Designing a minibinder against a DHHA1 domain-containing protein

A tryptophan, its broad ring carried on a helix among lysines and greasy side chains, was the most distinctive residue of this site. It belonged to a DHHA1 domain-containing protein from Thermoplasmatales, the target of a helical minibinder of 71 residues. Nothing was tested at the bench: every structure and every effect on binding was a model's prediction.

Target, possibly a single domain of the protein: MLSSIIDGNGKMGKNSVPVAYFLGFENLKQEMETNWKLFKTKIIDYTYRSLGEMFSTPHISYFYAPESEMAGAISGILMLYLADQTKPVIGFSVGKDETKVSSRGTRKLVSRGLNLSLVMRDASAAVGGSGGGHDIAAGAVIPKGKEIQFLETAEKIIETQIGKVQAKAR

Starting binder: SRNEEEAEAIIEVLEDYEENADDEDKDKIDSLIFEVREHEDNLRLAVAIVFAIAEFFGYKELIEIIKEALQ

In silico complex, binder last:
């Protein structure tokens, strides 16, 4: 299906596109350009703000996301580009009654034993929440105000998974 | 639904691109796939976030490929 769609859009050109499909696509293209330009400045600002306000434990880099819709995106940029890549990134989006948790790692961390699905599942369960996902990227929902307790459990699990962080001479 | 079909089409493009990427690029492309799946209910938001991240990672060619796949 994907090859057929891509070939039809990429190879057949504009002349083979039905008028109704072309008009629908053109509107979507304009909206995509407008929406991503609006979010680009927000994501850049929030990422730099999160980097400057990021906290660290021996095995976790964490931050509080300004908006829940962007927590995953910010976590991913921080994990892969700007943060200490020896440990996963966890982002908290504190809501009215619940906190949404995003977590991101790398294939390198997973190869060392990281499994964020298990971290999110078990650390959230410890505080009355729920969570899961994939080994490299996972999420959870926890009661508001339980972020530090969540981190304490997550820290223990990640230490077991990837081993102790080596102390640096300073 | 139409959003689910378009989301899966974008994911398939990203997965095809990822297949031949090195591990660093695979991590970045996985990040894009996760955003599409996280915002599957709101494809316009998902695409906006994906494009912003892809530009930050320097994947302007991938942005154009996704735009063409949606044509």
């Amino acid at each position: 299906m994907l090859s057929s769609i891509i070939d039809g859009n990429g190879k057949m050109g504009k002349n083979s596109v039905p008028v109704a499909y072309f008009l629908g696509f053109e509107n979507l293209k304009q909206e995509m350009e407008t929406n991503w330009k609006l979010f680009k400045t927000k994501i850049i600002d929030y990422t730099y703000r999160s980097l400057g306000e990021m906290f660290s434990t021996p095995h976790i880099s964490y931050f509080y996301a300004p908006e829940s819709e962007m927590a995953g995106a910010i976590s991913g940029i921080l994990m892969l580009y700007l943060a200490d890549q020896t440990k996963p990134v966890i982002g908290f989006s504190v809501g009215k009654d619940e906190t949404k948790v995003s977590s991101r790692g790398t294939r390198k961390l997973v190869s060392r034993g990281l499994n964020l699905s298990l971290v999110m599942r078990d650390a959230s369960a410890a505080v009355g929440g729920s969570g899961g996902g994939h080994d490299i990227a996972a999420g959870a929902v926890i009661p508001k105000g339980k972020e530090i307790q969540f981190l304490e459990t997550a820290e223990k699990i990640i230490e077991t998974q990837i081993g102790k962080v080596q102390a640096k001479a300073r | 639904s139409r959003n689910e079909e378009e989301a899966e089409a974008i994911i398939e493009v990203l997965e095809d691109y990822e297949e031949n990427a090195d591990d660093e690029d695979k991590d970045k492309i996985d990040s894009l796939i996760f955003e599409v799946r996280e915002h599957e209910d709101n494809l316009r938001l998902a695409v906006a976030i994906v494009f912003a991240i892809a530009e930050f990672f320097g994947y302007k060619e991938l942005i154009e490929i996704i735009k063409e796949a949606l044509q």

The binder's second helix initially ran past the target's R104, R107 and the loop bearing H134. Its third helix lay against the target's W36, F39 and K40, and its fourth reached M32. At each step, a script made changes to the parent, the best design up to that point. Position numbers below always refer to the binder.

Step 1. The variant with D to W at position 23 and D to E at position 30 showed a predicted loss in affinity. In helix 2 of the parent, D23 only grazed the target's R107, while D30 formed a salt bridge with it. The variant could not be placed reliably on the target, so its contacts offered no explanation. Both changes were dropped.

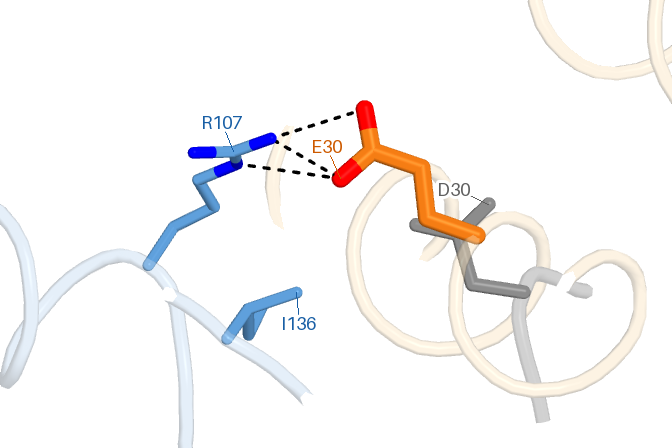
D to E at position 30 near the target's R107 and I136, with the old side chain in gray, the new one in orange and target residues in blue. The close-ups each come from a single predicted structure, whose polar contacts are dashed; the description keeps to bonds found in a majority of the models.

Step 2. There was reason to expect that F to A at position 34, with E to D at position 38, made binding much stronger. The binder's F34, in helix 2, had rested on the target's H134, I136 and A137; the alanine touched R104 instead. The shortened acid kept its salt bridge to R104. The binder's D30 and R37 gained contact with the target's I136 and H134, although D27 lost its salt bridge to R107. Less bulk may have let the helix settle closer, but neither change was tested alone. The pair was carried forward.

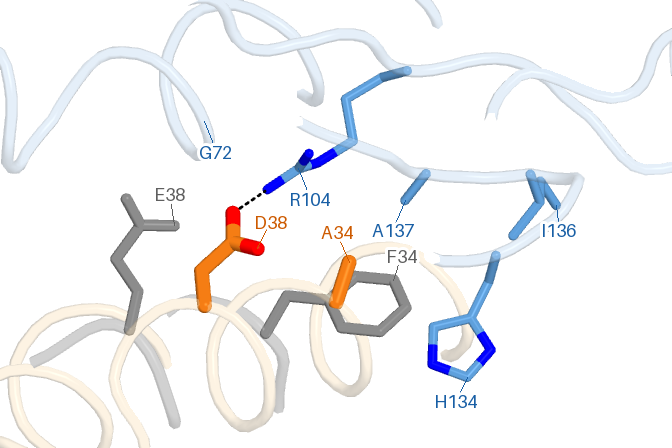
F to A at position 34 and E to D at position 38, with the target's R104, H134, I136 and A137.

Step 3. Under F to E at position 56 and F to Y at position 57, predicted binding was impaired. In this parent, F56 of helix 3 no longer had a steady partner. The glutamate made a salt bridge with the target's K40, the tyrosine met Y81 as the phenylalanine had, and the binder shifted. Possibly the added polarity cost more beside a greasy surface than the charge pair repaid. The parent stayed.

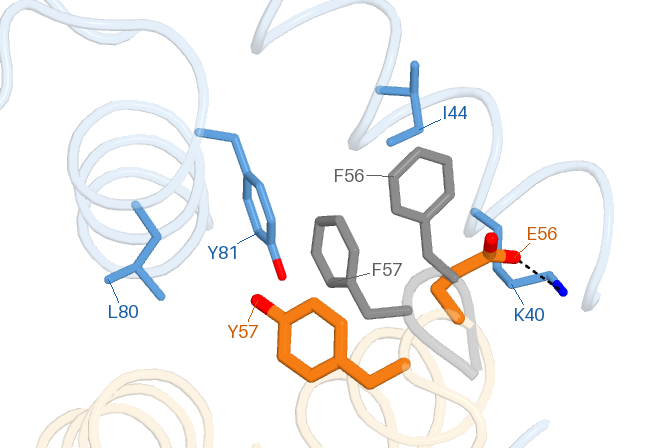
F to E at position 56 and F to Y at position 57, with the target's K40, I44, L80 and Y81.

Step 4. The model suggested that F to I at position 56 left affinity higher than before. Where the ring had found no lasting contact, isoleucine nestled against the target's K40, I43, I44 and I77. The binder moved, and its A48 reached the target's W36. A compact, branched hydrocarbon apparently fitted this largely nonpolar patch better than a flat ring. This single change was kept.

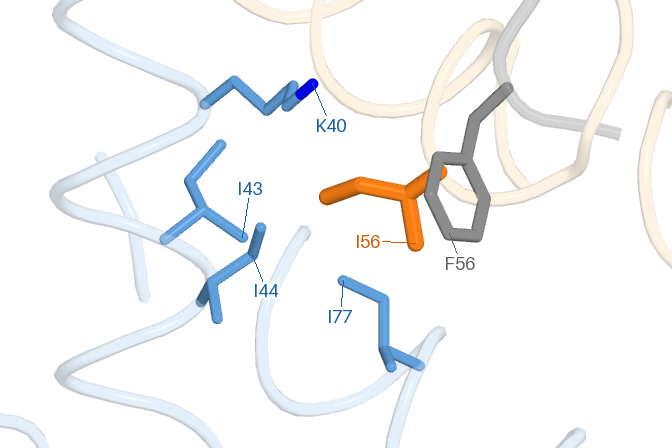
F to I at position 56, with the target's K40, I43, I44 and I77.

Step 5. Combining S to V at position 31 with A to N at position 48 gave a predicted gain in affinity. The serine in helix 2 had hardly reached the target's G76 and L80, whereas valine sat against both, plausibly covering the surface that glycine left open. In helix 3, asparagine retained the alanine's contacts with the target's W36 and F39 but not N35. Valine offered the easier explanation, though it was not isolated. Both changes entered the parent.

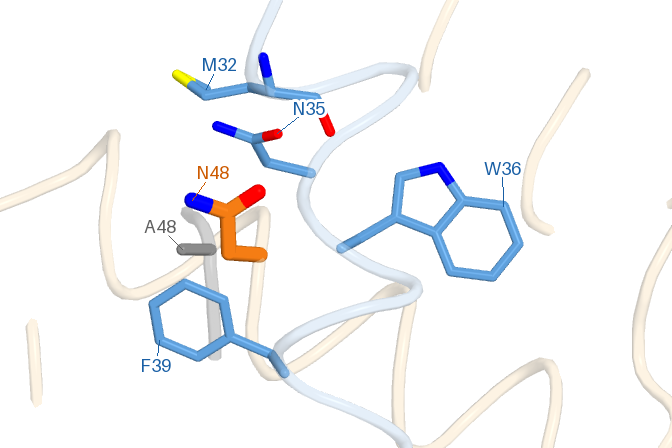
A to N at position 48, with the target's M32, N35, W36 and F39.

Step 6. K to L at position 28, together with A to S at position 52, was expected to make binding weaker. Leucine in helix 2 added the target's Y81 to the lysine's contact with L80. Serine in helix 3 hydrogen-bonded to the backbone of the target's W36 and K40, but both it and the binder's I49 lost touch with F39. The new contacts did not add up to a better design, and the pair was discarded.

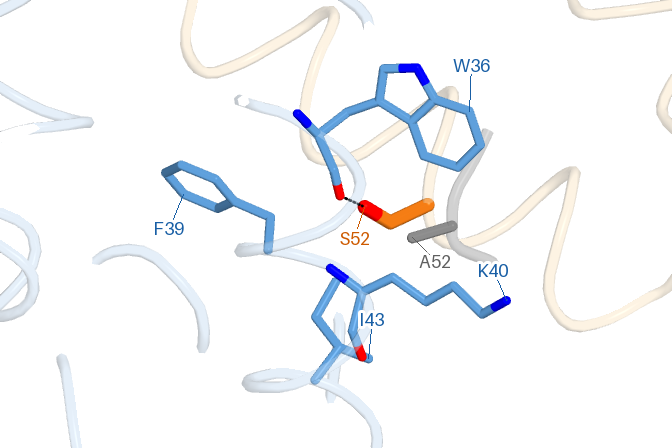
A to S at position 52, with the target's W36, F39, K40 and I43.

Step 7. With K to W at position 26 and N to I at position 48, modelled binding was impaired. Tryptophan in helix 2 leaned on the target's R107, as lysine had. Isoleucine touched the target's N35 as well as W36 and F39, and the binder shifted. No lost contact accounted for the result, and neither change was retained.

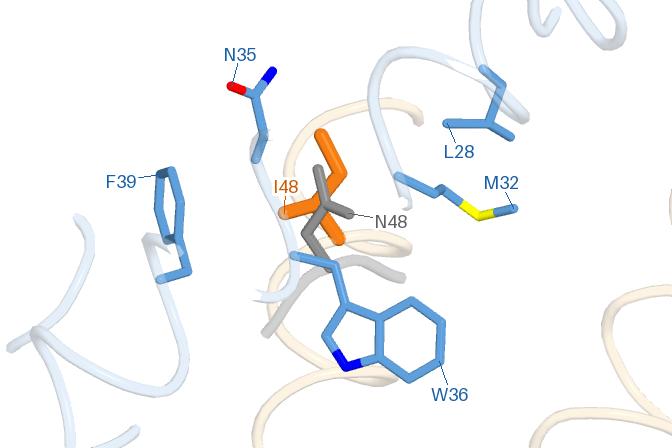
N to I at position 48, with the target's M32, N35, W36 and F39.

Step 8. The model suggested that R to E at position 37 and K to M at position 67 raised affinity. In helix 2, glutamate kept the arginine's contact with the target's H134 and added a hydrogen bond. In helix 4, lysine had barely reached the target's E33, while methionine lay against K29, M32 and W36, as suits a flexible nonpolar chain. The binder's E55 also gained a hydrogen bond to W36 and a salt bridge to the target's K37, though a few nearby packing contacts lapsed. Either change could have helped, and both were kept.

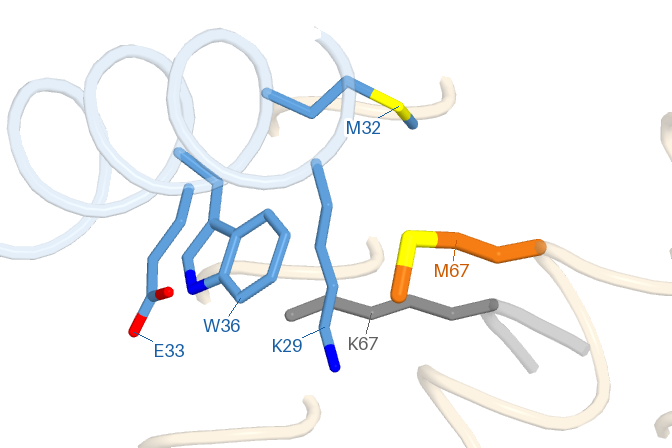
K to M at position 67, with the target's K29, M32, E33 and W36.

Step 9. The variant carrying A to S at position 52 and F to L at position 57 had a predicted loss in affinity. Serine again bonded to the target's backbone, this time without leaving F39. Leucine stayed on the target's Y81 but traded I77 for L80. The binder's K28 lost a hydrogen bond to Y81, and D27 lost contact with L80. Removing the ring may have unsettled this corner. The parent was unchanged.

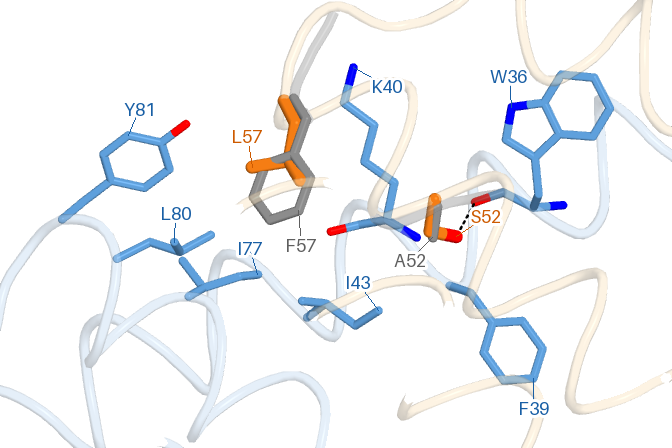
A to S at position 52 and F to L at position 57, with the target's W36, F39, K40, I77, L80 and Y81.

Step 10. There was reason to expect that A to S at position 52, with I to L at position 53, made binding neither stronger nor weaker. Serine repeated its backbone bonds. Leucine, next along helix 3, kept the target's A73 and added I77, which the binder's F57 gave up. Serine was thus tolerable in this pairing, hinting that its partners contributed to the earlier losses. Neither change was adopted.

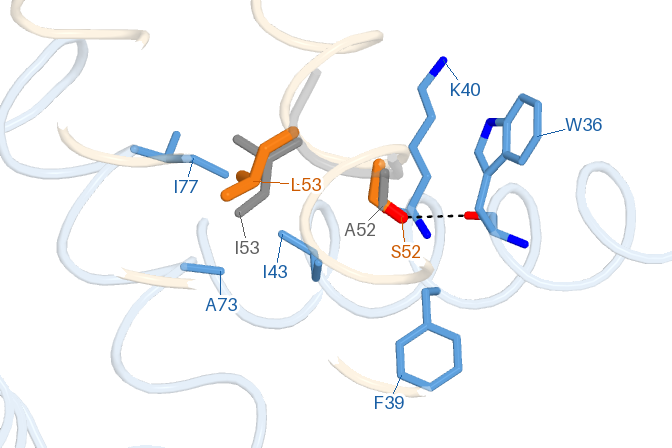
A to S at position 52 and I to L at position 53, with the target's W36, F39, K40, A73 and I77.

Step 11. Under E to Q at position 6 and D to E at position 23, predicted binding was preserved. Position 6, in helix 1, had no steady target contact in either form, and both acids at position 23 merely brushed the target's R107. The binder's E37 lost its packing on the target's H134, while K60 moved away from the like charge of the target's K37. The parent remained.

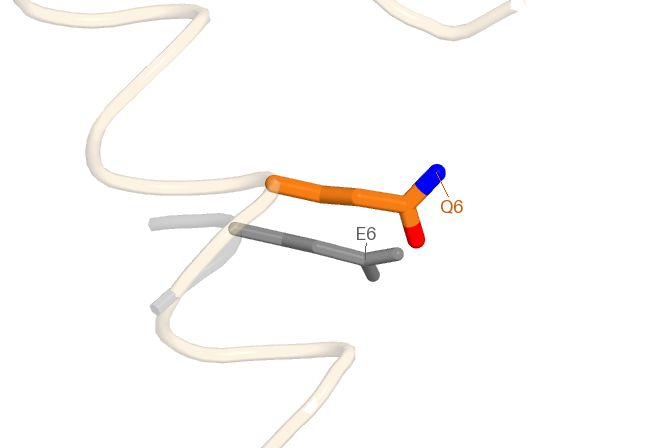
E to Q at position 6, with no target residue near enough to be drawn.

Step 12. The model suggested that D to E at position 23, alone, left affinity about where it was. The longer acid still only skimmed the target's R107. This implied that the glutamine in step 11 had also mattered little. The change was not kept.

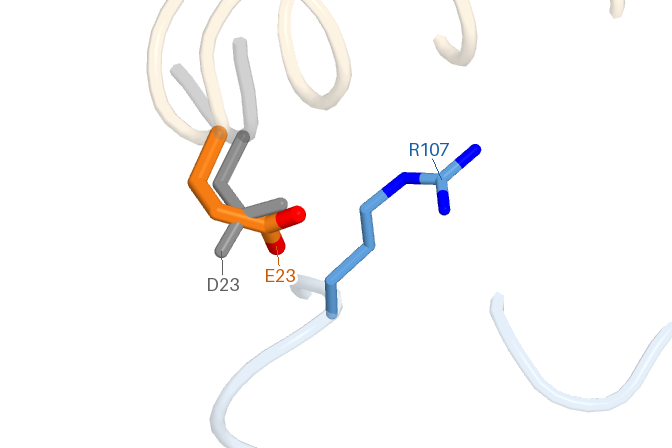
D to E at position 23, with the target's R107.

Step 13. Pairing D to P at position 27 with F to L at position 57 brought a predicted loss in affinity. The aspartate in helix 2 had touched the target's L80, T106 and R107 and hydrogen-bonded to the backbone of R107. Proline, which cannot make that side-chain bond and can strain a helix, scarcely reached L80. Leucine again exchanged the target's I77 for L80, and the binder's K28 again lost its bond to Y81. Either change could have hurt; both were dropped.

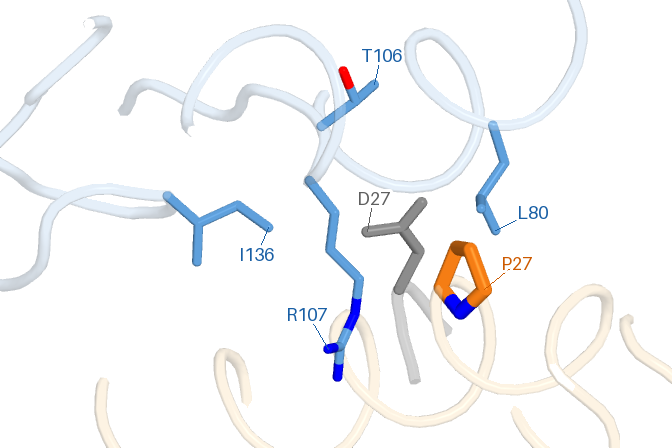
D to P at position 27, with the target's L80, T106, R107 and I136.

Step 14. A to R at position 34, with M to D at position 67, was expected to make binding much weaker. Alanine had only lightly touched the target's R104 and A137; arginine pressed on H134 and A137, restoring bulk where step 2 had removed it. Aspartate held none of the methionine's contacts with the target's K29, M32 and W36, and the binder moved. Crowding at one site and lost nonpolar contact at the other were both plausible causes. The parent stood.

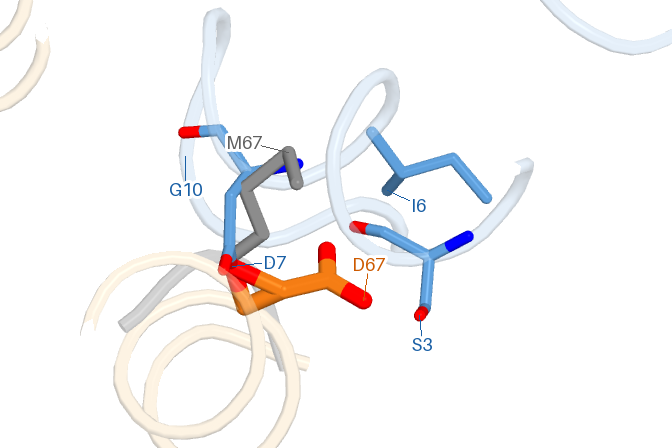
M to D at position 67, with the old binder laid onto the new pose and the target's S3, I6, D7 and G10 drawn.

Step 15. With A to E at position 52 and E to D at position 64, predicted binding was severely impaired. Glutamate kept the alanine's contact with the target's K40 but lost F39, perhaps being too large and charged for that space. The shortened acid in helix 4 lost its salt bridge to the target's K29. The binder shifted, breaking the bridge from its E55 to the target's K37 as well. The variant was discarded.

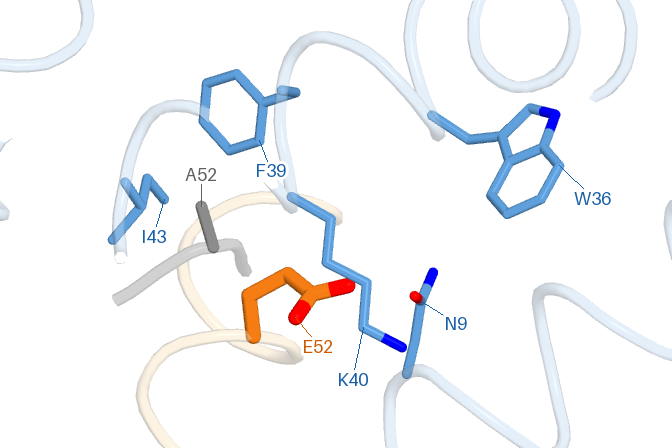
A to E at position 52, with the target's W36, F39, K40 and I43.

Step 16. The model suggested that H to F at position 39 and M to I at position 67 left affinity far lower than before. The histidine in helix 2 had hydrogen-bonded to the backbone of the target's E69; phenylalanine, lacking a donor, found no steady partner. The binder took up a different position, with isoleucine on the target's F22 instead of K29, M32 and W36. The damage could not be assigned to one change, and neither was kept.

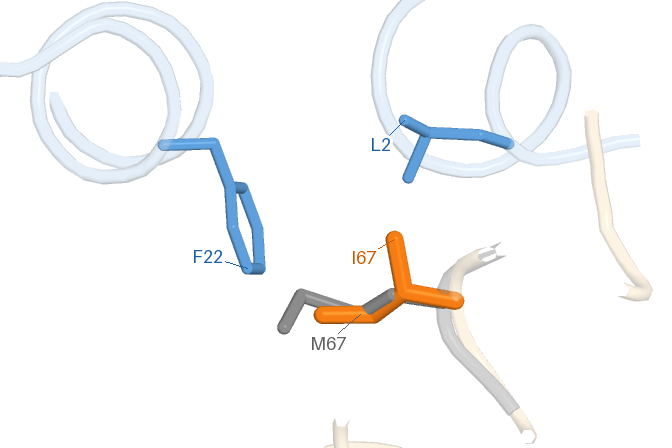
M to I at position 67, with the old binder laid onto the new pose and the target's L2 and F22 drawn.

Step 17. The variant with E to R at position 35 and E to Q at position 55 showed a large predicted loss in affinity. The binder's E35, in helix 2, had bridged to the target's R104 and bonded to the backbone of A73. Its E55, in helix 3, had bridged to the target's K37 and K40 and bonded to W36. No dependable placement emerged for the variant, but reversing one charge and erasing another opposite basic residues was a likely cause. Both changes were rejected.

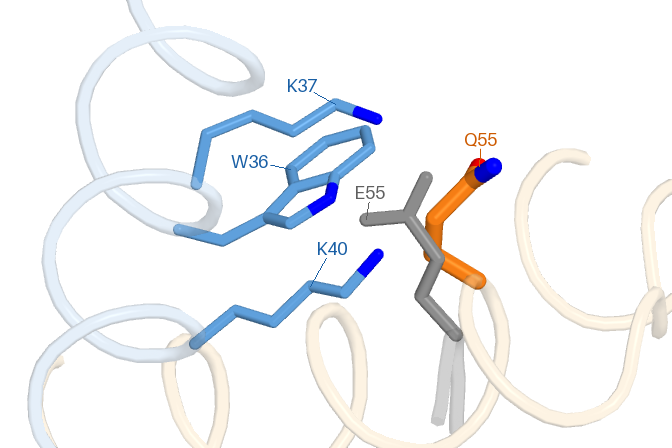
E to Q at position 55, with the variant laid onto the earlier design's pose beside the target's W36, K37 and K40.

The best design overall was the one from step 8, carrying V31, A34, E37, D38, N48, I56 and M67. It was predicted to bind far better than the starting binder, and its interface was modelled with confidence.

Final binder: SRNEEEAEAIIEVLEDYEENADDEDKDKIDVLIAEVEDHEDNLRLAVNIVFAIAEIFGYKELIEIIMEALQ

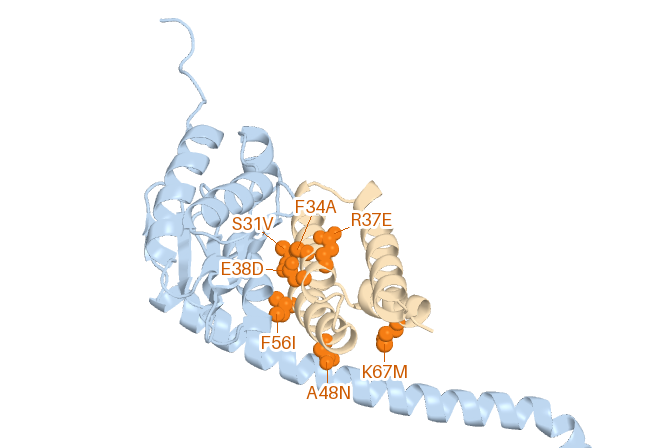
The whole final complex, with the target in pale blue, the binder in pale orange and side chains that differ from the start as orange spheres.

The predictions favored acids facing the target's basic residues: binder positions 35 and 38 at R104, 18 and 30 at R107, 55 at K37 and K40, and 64 at K29. They also favored designs with hydrogen bonds from the binder's D27, E37 and H39 to the target's R107 backbone, H134 and E69 backbone, respectively.

On the nonpolar surfaces, the favored side chains were valine at position 31 over the target's G76 and L80, isoleucine at 56 by I44, phenylalanine at 57 on I77 and Y81, and methionine at 67 against M32 and W36. Positions 34 and 52 did best with small residues.

The predictions argued against bulk at 34, charge at 52 or 56, proline at 27, replacing F57 or M67, and removing the acids at 35 and 55. Only the isoleucine at 56 improved the prediction on its own; the other preferences rested on paired changes or modelled contacts and were less certain.